# A nanobody against holo-[acyl-carrier-protein] synthase

The nanobody covers a surface of holo-[acyl-carrier-protein] synthase that is part helix and part loop. The helices present hydrophobic side chains interspersed with charged ones, while the loop offers a tryptophan and a stretch of accessible backbone. Every structure and binding effect described here is predicted by computation, not measured.

Target sequence: MAQILGIGTDIVECLRIAQMIERHGELFITRVYTPHEIQYCQSRKAATQHFAGRWAAKEAVLKALGTGWRKGISWRDIEIRNAPGGRPSVALRGGARDVVEQLGITEMHISISHCRSHATAYALAEGPDKGSDDEEDDDELDEL

Starting nanobody: EVQLVESGGGLVQAGGSLRLSCVASGITISDDRMAWYRQPPGNERDWVATIDPFSIHYADSVKGRFTVSRDNAKNTLYLQMNSLEPEDTATYYCWDNDNKIWGQGTLVTVSS

The two are predicted to dock like this:
């Protein structure tokens, strides 16, 4: 049975996301979202809800990591993707990937929901099976 | 040249307050992701707080006691530290994540 190493959740008002887009335009969009995420969200009806969902997912993932916004972690290091059929998943890179490897996280699971007014997300960080007979070398986890 | 210069550190009694400043020169920081870190004596540098135009986040150990803010007209980042505890003793550093620049640090000592 795999270990749960962390869990995170976030809720955000869609109005807050709409206001960030209105006030900051391209700065907000390109700072927070990858090109793939932008293309996906802008292709959907109610694009703001989808942007809000991804914001909440990125926050939830960060909380599940438990490290805060350490130097080297960027919003775009946490990319939300959709499989055919719409199931969300997350790809981690850069500083976020480094933290995942240091903590021994083997999978990051996410779930996203939204309505007109709010978006929410959950993230669950999974580690290796508890019943493993082989022990890996001890690694110290970095702390900032 | 681009510089970040922290000030406002010093000796304070437990329960007291201090306000740290980080003045940027050679760049405008209003759109940057800025952070405060601290390094307790003999320990590694720990994250304290991060601010960008869209969000503010705090380490759990300082949430509710510390407030990060910025004054764009003065090109200055602030850290208001309230209810200080001896465990808050550290050298505090300003970090600009966009430009990858550290300040030189300012020492805060909290006496019991």
């Amino acid at each position: 049975m795999a270990q749960i190493l962390g869990i995170g959740t976030d809720i955000v008002e869609c109005l807050r996301i709409a206001q960030m887009i209105e006030r900051h335009g391209e700065l907000f969009i390109t700072r927070v979202y990858t090109p793939h995420e932008i293309q996906y969200c802008q292709s959907r009806k109610a694009a703001t809800q989808h942007f809000a969902g991804r914001w909440a997912a990125k926050e939830a993932v960060l909380k599940a990591l438990g490290t805060g916004w350490r130097k080297g972690i960027s919003w775009r290091d946490i990319e939300i993707r959709n499989a055919p059929g719409g199931r969300p998943s997350v790809a981690l890179r850069g500083g976020a990937r480094d933290v995942v490897e240091q903590l021994g996280i083997t999978e990051m699971h996410i779930s996203i929901s939204h309505c007109r007014s709010h978006a929410t997300a959950y993230a669950l960080a999974e580690g290796p099976d508890k019943g493993s007979d082989d022990e890996e070398d001890d690694d110290e986890l970095d702390e900032l | 040249e681009v510089q970040l210069v922290e000030s406002g550190g010093g000796l304070v009694q437990a329960g007291g307050s201090l306000r740290l400043s980080c003045v940027a020169s050679g760049i405008t920081i209003s759109d940057d992701r800025m952070a405060w870190y601290r390094q307790p004596p003999g320990n590694e540098r720990d994250w304290v707080a991060t601010i960008d135009p869209f969000s503010i986040h705090y380490a759990d150990s300082v949430k509710g006691r510390f407030t990060v803010s910025r004054d764009n007209a003065k090109n200055t980042l602030y850290l208001q530290m309230n209810s200080l505890e001896p465990e808050d003793t550290a050298t505090y550093y300003c970090w600009d994540n966009d430009n990858k620049i550290w300040g030189q640090g300012t020492l805060v000592t909290v006496s019991s």

Residues are numbered sequentially along each chain, without an antibody numbering scheme. The target's helices contribute Arg16, Met20, His24, Leu27, Phe28, Arg31, Val32, Trp55, Glu59 and Trp75, and its loop runs from Thr67 to Ser74. Each round makes one replacement in the parent sequence, meaning the best design so far, and is judged against it.

## Round 1: threonine 50 to lysine

Changing threonine 50 to lysine in CDR2 gives a far poorer predicted binder. The threonine packs against the target's Trp69 and hydrogen-bonds to its backbone. With lysine, no reliable complex emerges, so we have no new contacts to explain the drop. Threonine stays.

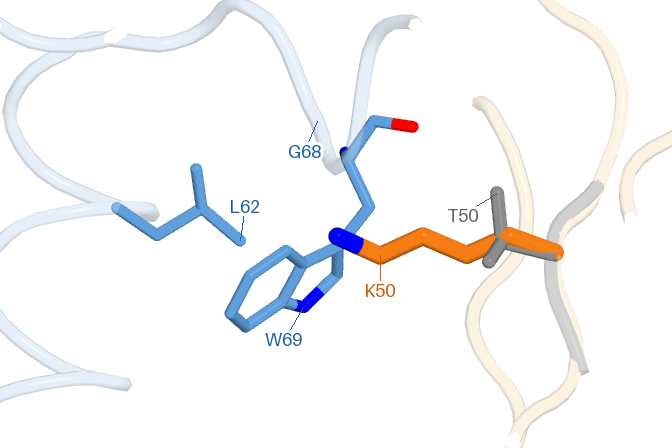
Threonine 50 to lysine, overlaid on the parent's pose near Leu62, Gly68 and Trp69, with the old side chain gray, the new one orange and target residues blue. Here and below, any dashes link polar atoms that lie close in one sampled model; the description keeps to bonds found in a majority of the models.

## Round 2: arginine 33 to glutamine

With arginine 33 to glutamine in CDR1, predicted affinity is higher. Both side chains lie against the target's Trp69 and hydrogen-bond to the backbone of Ile73. Elsewhere, the binder's Asn97 gains packing on target Gly72, while its Trp95 and Trp102 lose contact with Lys71. Glutamine may benefit from doing arginine's job without bringing positive charge near a loop that already carries Arg70 and Lys71. It enters the parent sequence.

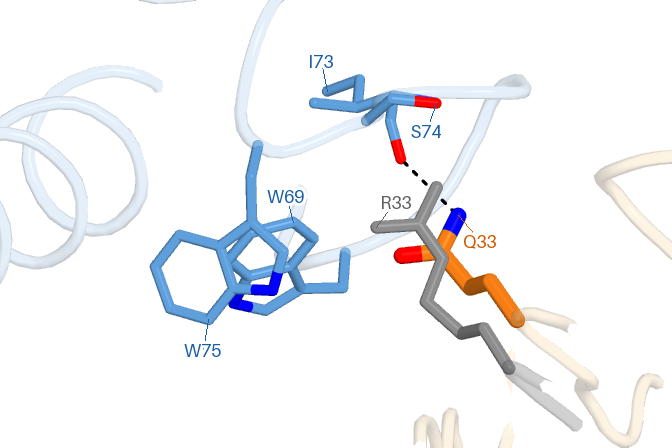
Arginine 33 to glutamine beside the target's Trp69, Ile73, Ser74 and Trp75.

## Round 3: aspartate 52 to methionine

The CDR2 replacement aspartate 52 to methionine scores below the parent. Aspartate hydrogen-bonds to the target's Trp75, whereas methionine packs against Trp69, Ser74 and Trp75. The binder's Asn97 also gains a bond to the Gly72 backbone, and its Tyr37 comes off target Arg70. The extra hydrophobic contact apparently does not repay the loss of a good acceptor for the indole NH, and we keep aspartate.

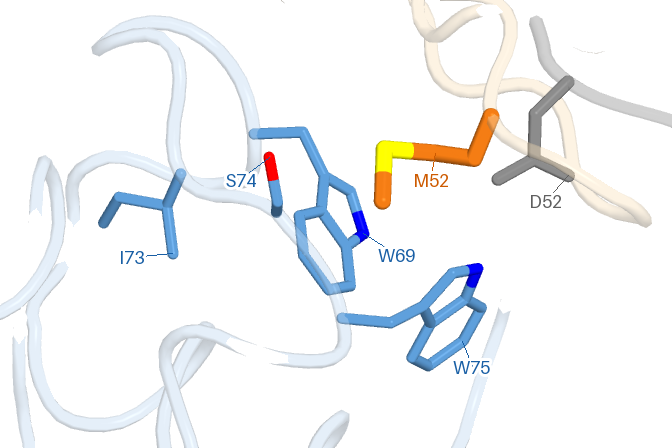
Aspartate 52 to methionine with the target's Trp69, Ile73, Ser74 and Trp75.

## Round 4: phenylalanine 54 to valine

Phenylalanine 54 to valine, also in CDR2, is predicted to diminish binding sharply. The phenylalanine sits among the target's Met20, His24, Leu27, Phe28, Arg31, Val32 and Trp55, with its backbone hydrogen-bonded to Arg16. The valine variant cannot be placed with confidence and is dropped. A short, branched side chain probably leaves much of this pocket empty.

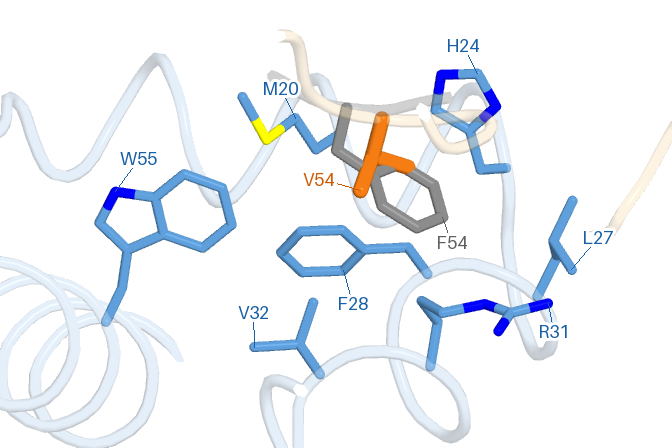
Phenylalanine 54 to valine among the target's Met20, His24, Leu27, Phe28, Arg31, Val32 and Trp55.

## Round 5: phenylalanine 54 to leucine

Phenylalanine 54 to leucine comes out far behind in the prediction. Leucine reaches farther than valine and is thoroughly hydrophobic, yet it too leaves the binding geometry uncertain. The target's helical pocket seems to need the breadth and flatness of the ring, so phenylalanine remains.

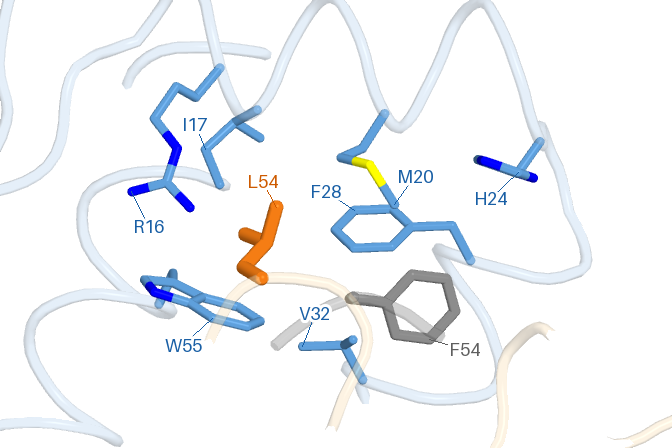
Phenylalanine 54 to leucine near the target's Arg16, Ile17, Met20, His24, Phe28, Val32 and Trp55.

## Round 6: asparagine 97 to glutamine

In CDR3, asparagine 97 to glutamine lowers predicted affinity. Asparagine packs on the target's Gly72 and hydrogen-bonds to Ser74. Glutamine keeps both interactions and adds a bond to the Gly72 backbone, so the contacts do not account for the result. A longer, more flexible amide may simply cost more to hold in place. Asparagine is retained.

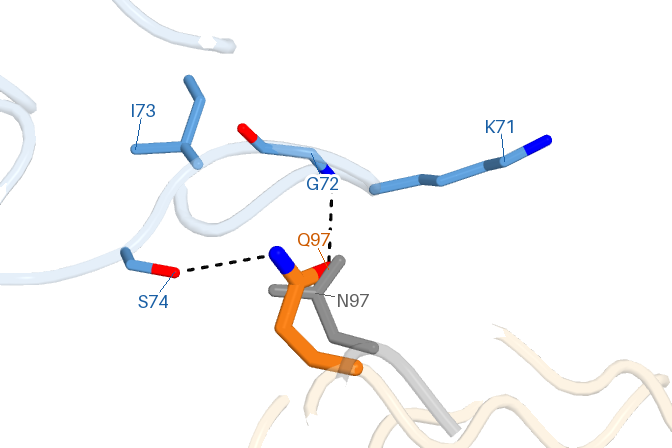
Asparagine 97 to glutamine along the target's Lys71, Gly72, Ile73 and Ser74.

## Round 7: aspartate 98 to glutamate

Next door in CDR3, aspartate 98 to glutamate makes a better predicted binder. Aspartate forms a salt bridge with the target's Arg31, and glutamate preserves it while also packing against the arginine. The added methylene plausibly lets the two side chains lie together more comfortably. Although the binder's Gln33 loses its bond to the target's Ile73 backbone, glutamate is carried forward.

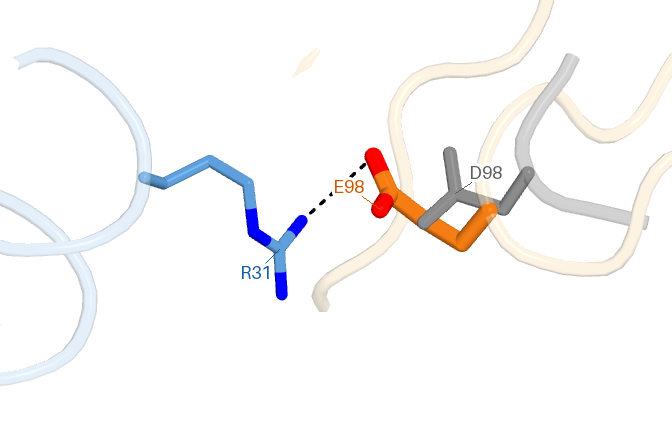
Aspartate 98 to glutamate opposite the target's Arg31.

## Round 8: glutamine 33 to arginine

The reversion glutamine 33 to arginine scores below the parent. Here glutamine only packs on the target's Trp69, while arginine also reaches Trp75 and restores the bond to the Ile73 backbone. Those added contacts cannot explain a loss, but the result agrees with round 2 and suggests a cost from arginine's charge or bulk. Glutamine holds its place.

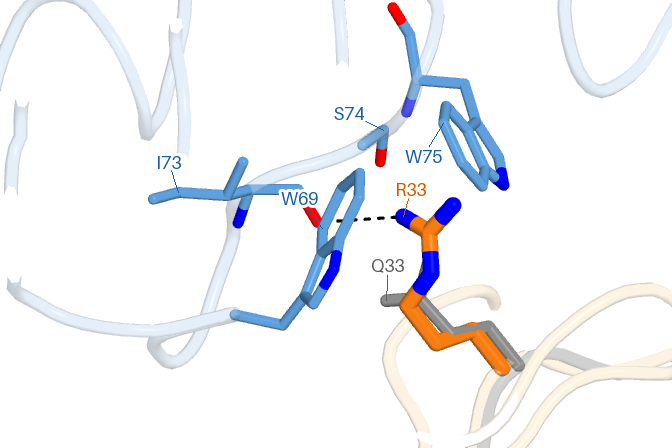
Glutamine 33 to arginine next to the target's Trp69, Ile73, Ser74 and Trp75.

## Round 9: phenylalanine 54 to methionine

For phenylalanine 54 to methionine, predicted affinity is much lower. The parent's ring still nestles among the target's helices, whereas the variant has no dependable docked position. Methionine has the length, but a thin, flexible chain is presumably a poor substitute for a rigid aromatic face. The parent is unchanged.

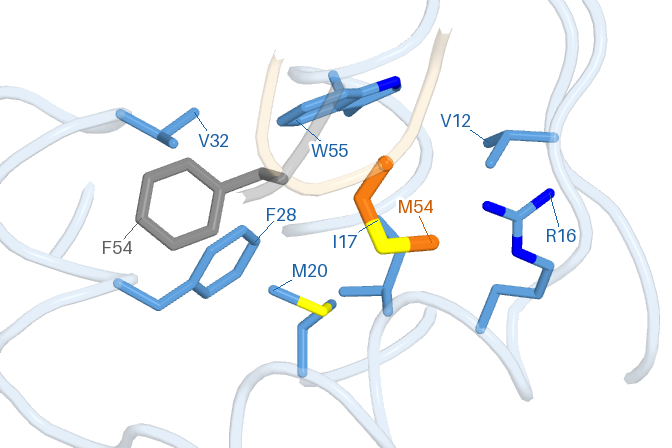
Phenylalanine 54 to methionine with the target's Val12, Arg16, Ile17, Met20, Phe28, Val32 and Trp55.

## Round 10: serine 55 to alanine

Serine 55 to alanine in CDR2 is predicted to boost binding. The serine rests on the target's Trp55 without hydrogen-bonding to the target. Alanine touches both Trp55 and Trp75, and the binder's Trp95 regains contact with target Lys71. A methyl group likely suits these indole rings better than a hydroxyl with no partner across the interface. Alanine joins the parent sequence.

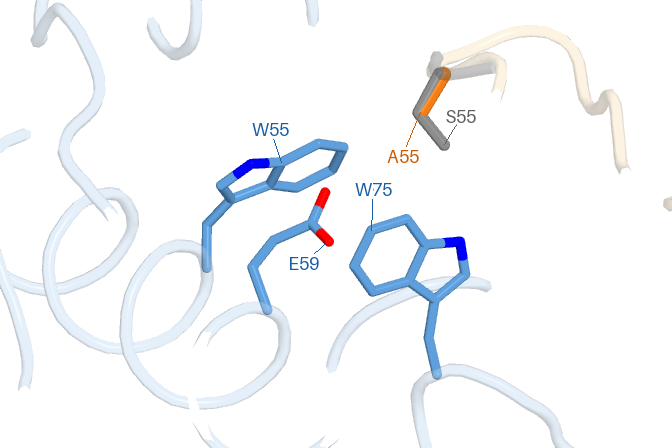
Serine 55 to alanine beside the target's Trp55, Glu59 and Trp75.

## Round 11: threonine 50 to phenylalanine

Threonine 50 to phenylalanine scores about level with the parent. The ring gives up threonine's bond to the target's Trp69 backbone but packs on both Trp69 and Trp75, and the binder's Gln33 recovers its bond to Ile73. Meanwhile, the binder's Trp47 and His57 lose hydrogen bonds to Trp69, and His57 stops packing on target Glu59. Gains and losses seem to cancel, and threonine stays.

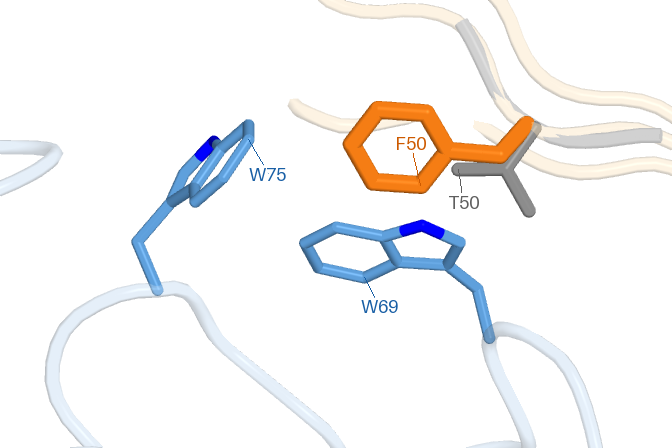
Threonine 50 to phenylalanine against the target's Trp69 and Trp75.

## Round 12: aspartate 32 to serine

Aspartate 32 to serine in CDR1 yields a much poorer predicted binder. The aspartate only grazes the target's Arg31, and serine makes no consistent contact, which hardly explains so large an effect. Other losses offer a clue: the binder's Asp31 leaves target Leu27, and its Asn97 loses bonds to Ser74 and the Ile73 backbone. Aspartate may help organize the binding loops or complement the nearby positive charge, and it is kept.

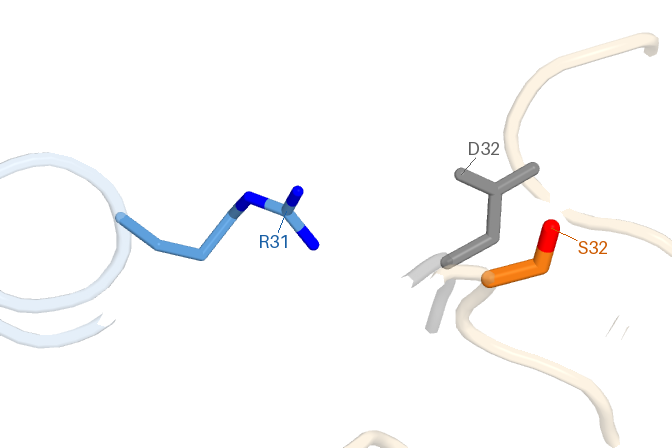
Aspartate 32 to serine near the target's Arg31.

## Round 13: phenylalanine 54 to histidine

With phenylalanine 54 to histidine, the design falls far behind in the prediction. Histidine supplies a flat aromatic ring, but no trustworthy complex results. Being smaller and more polar, it is probably ill suited to the target's Met20, Leu27, Phe28 and Val32, against which phenylalanine packs. The replacement is discarded.

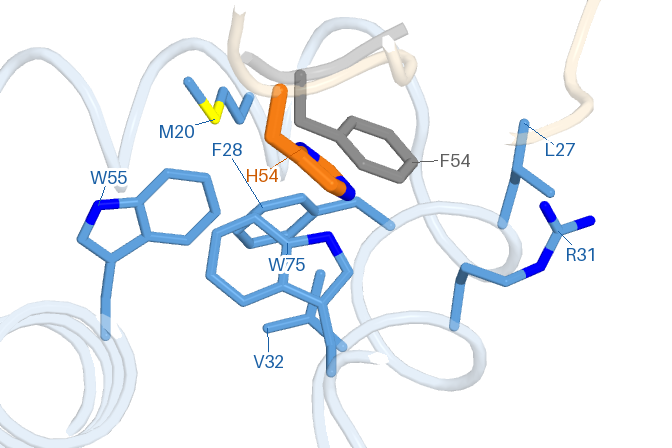
Phenylalanine 54 to histidine, overlaid on the parent's pose among the target's Met20, Leu27, Phe28, Arg31, Val32, Trp55 and Trp75.

## Round 14: aspartate 31 to methionine

Predicted affinity is lower after changing aspartate 31 to methionine in CDR1. Either residue packs on the target's Leu27 and hydrogen-bonds through its own backbone to the target's Arg31. The visible loss is elsewhere, between the binder's Asn97 and target Ser74. Removing a negative charge near the arginine may also matter, though the direct contacts do not show it. Aspartate remains.

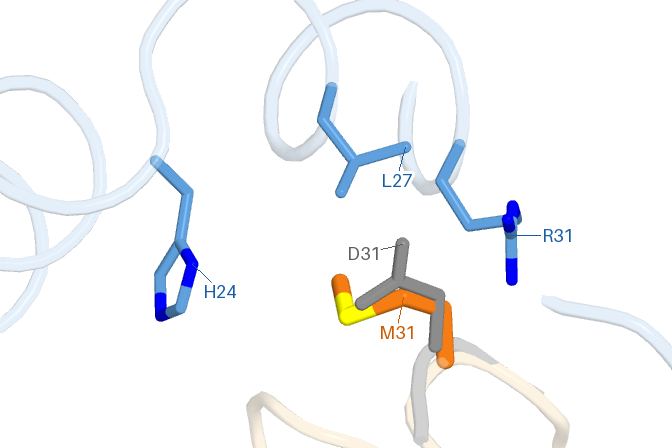
Aspartate 31 to methionine by the target's His24, Leu27 and Arg31.

## Round 15: threonine 50 to lysine

On the current parent, threonine 50 to lysine comes out ahead in the prediction and is adopted. Lysine packs on the target's Trp69, but the bonds to that residue's backbone from the binder's Thr50 and Trp47 are lost. In exchange, the binder's Gln33 bonds to the Ile73 backbone and its Asn97 packs on Gly72.

The contrast with round 1 points to context, since the parent now carries Gln33, Glu98 and Ala55. Removing Arg33, which also lay against target Trp69, might have made room for another long, positive side chain, but no variant isolates that explanation.

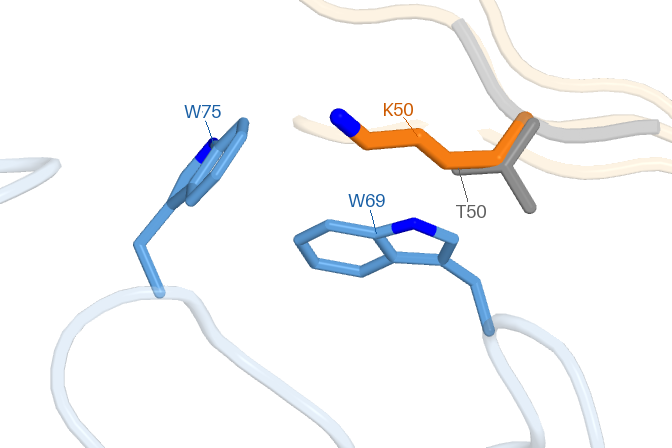
Threonine 50 to lysine beside the target's Trp69 and Trp75.

## Round 16: phenylalanine 54 to methionine

Retested with Ala55 and Lys50 present, phenylalanine 54 to methionine scores far below the parent. Phenylalanine occupies its usual pocket, backbone bonded to the target's Arg16, while the methionine variant again has no credible pose. Changes nearby evidently do not relieve the need for the ring, which stays.

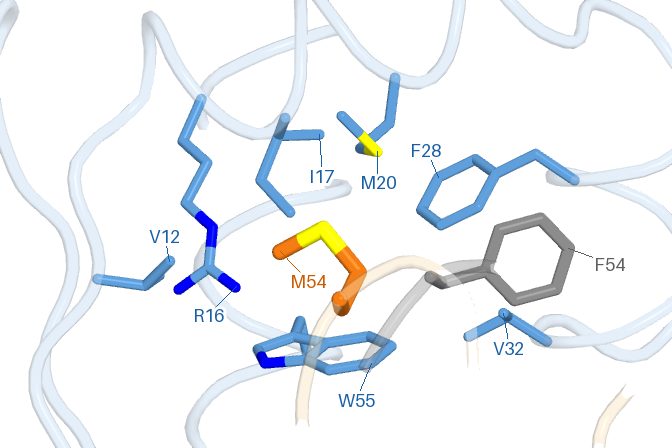
Phenylalanine 54 to methionine near the target's Val12, Arg16, Ile17, Met20, Phe28, Val32 and Trp55.

## Round 17: lysine 50 to arginine

Lysine 50 to arginine leaves predicted affinity essentially unchanged. Both long, positive side chains pack on the target's Trp69, although with arginine the binder's His57 no longer packs on target Glu59. The indole appears to accept either partner, and lysine is retained.

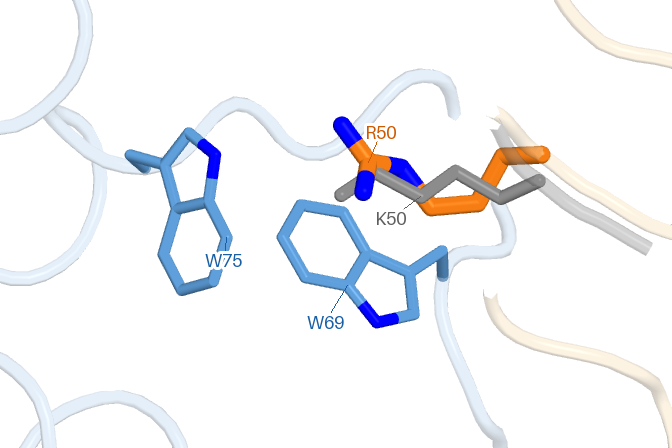
Lysine 50 to arginine with the target's Trp69 and Trp75.

## The resulting design

The best design combines arginine 33 to glutamine, threonine 50 to lysine, serine 55 to alanine and aspartate 98 to glutamate. It is a far better predicted binder than the starting nanobody, and its interface is modelled with confidence.

Final sequence: EVQLVESGGGLVQAGGSLRLSCVASGITISDDQMAWYRQPPGNERDWVAKIDPFAIHYADSVKGRFTVSRDNAKNTLYLQMNSLEPEDTATYYCWDNENKIWGQGTLVTVSS

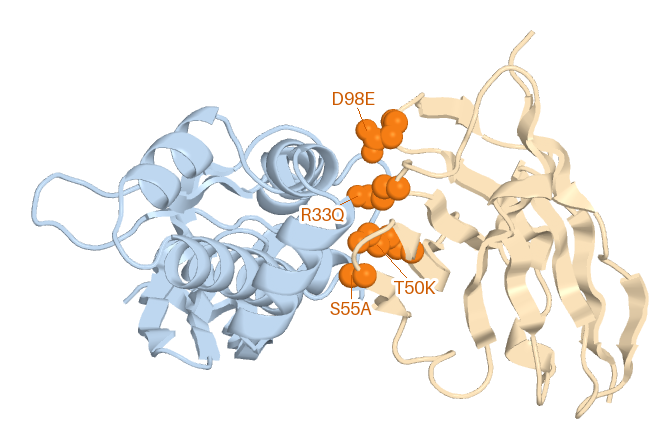
The final complex, with the target pale blue, the binder pale orange and the side chains that differ from the start as orange spheres.

## What this target wants from a binder

Above all, the predictions favor phenylalanine at binder position 54, filling the pocket between the target's helices. Valine, leucine, methionine and histidine all sharply diminish predicted binding. Beside it, they favor a small nonpolar residue at 55 against target Trp55 and a hydrogen-bond acceptor at 52 for target Trp75.

The target's Trp69 is the other hub, contacted by the binder's Gln33, Tyr37, Trp47, Lys50 and His57, with His57 also bonding to target Glu59. Tyr37, Trp47 and His57 were never varied, so their importance is inferred from the structure alone. Neutral glutamine is preferred to arginine at 33. Position 50 depends on its background, with lysine and arginine about equal in the final one. Farther along the target loop, the shorter amide, asparagine, is favored at binder position 97.

Around the target's Arg31, the predictions favor acidic residues: glutamate at 98 for the salt bridge, and aspartates at 31 and 32. They argue against trading the aspartates at 31 and 52 for hydrophobic bulk, and against treating a lightly contacting residue such as Asp32 as expendable.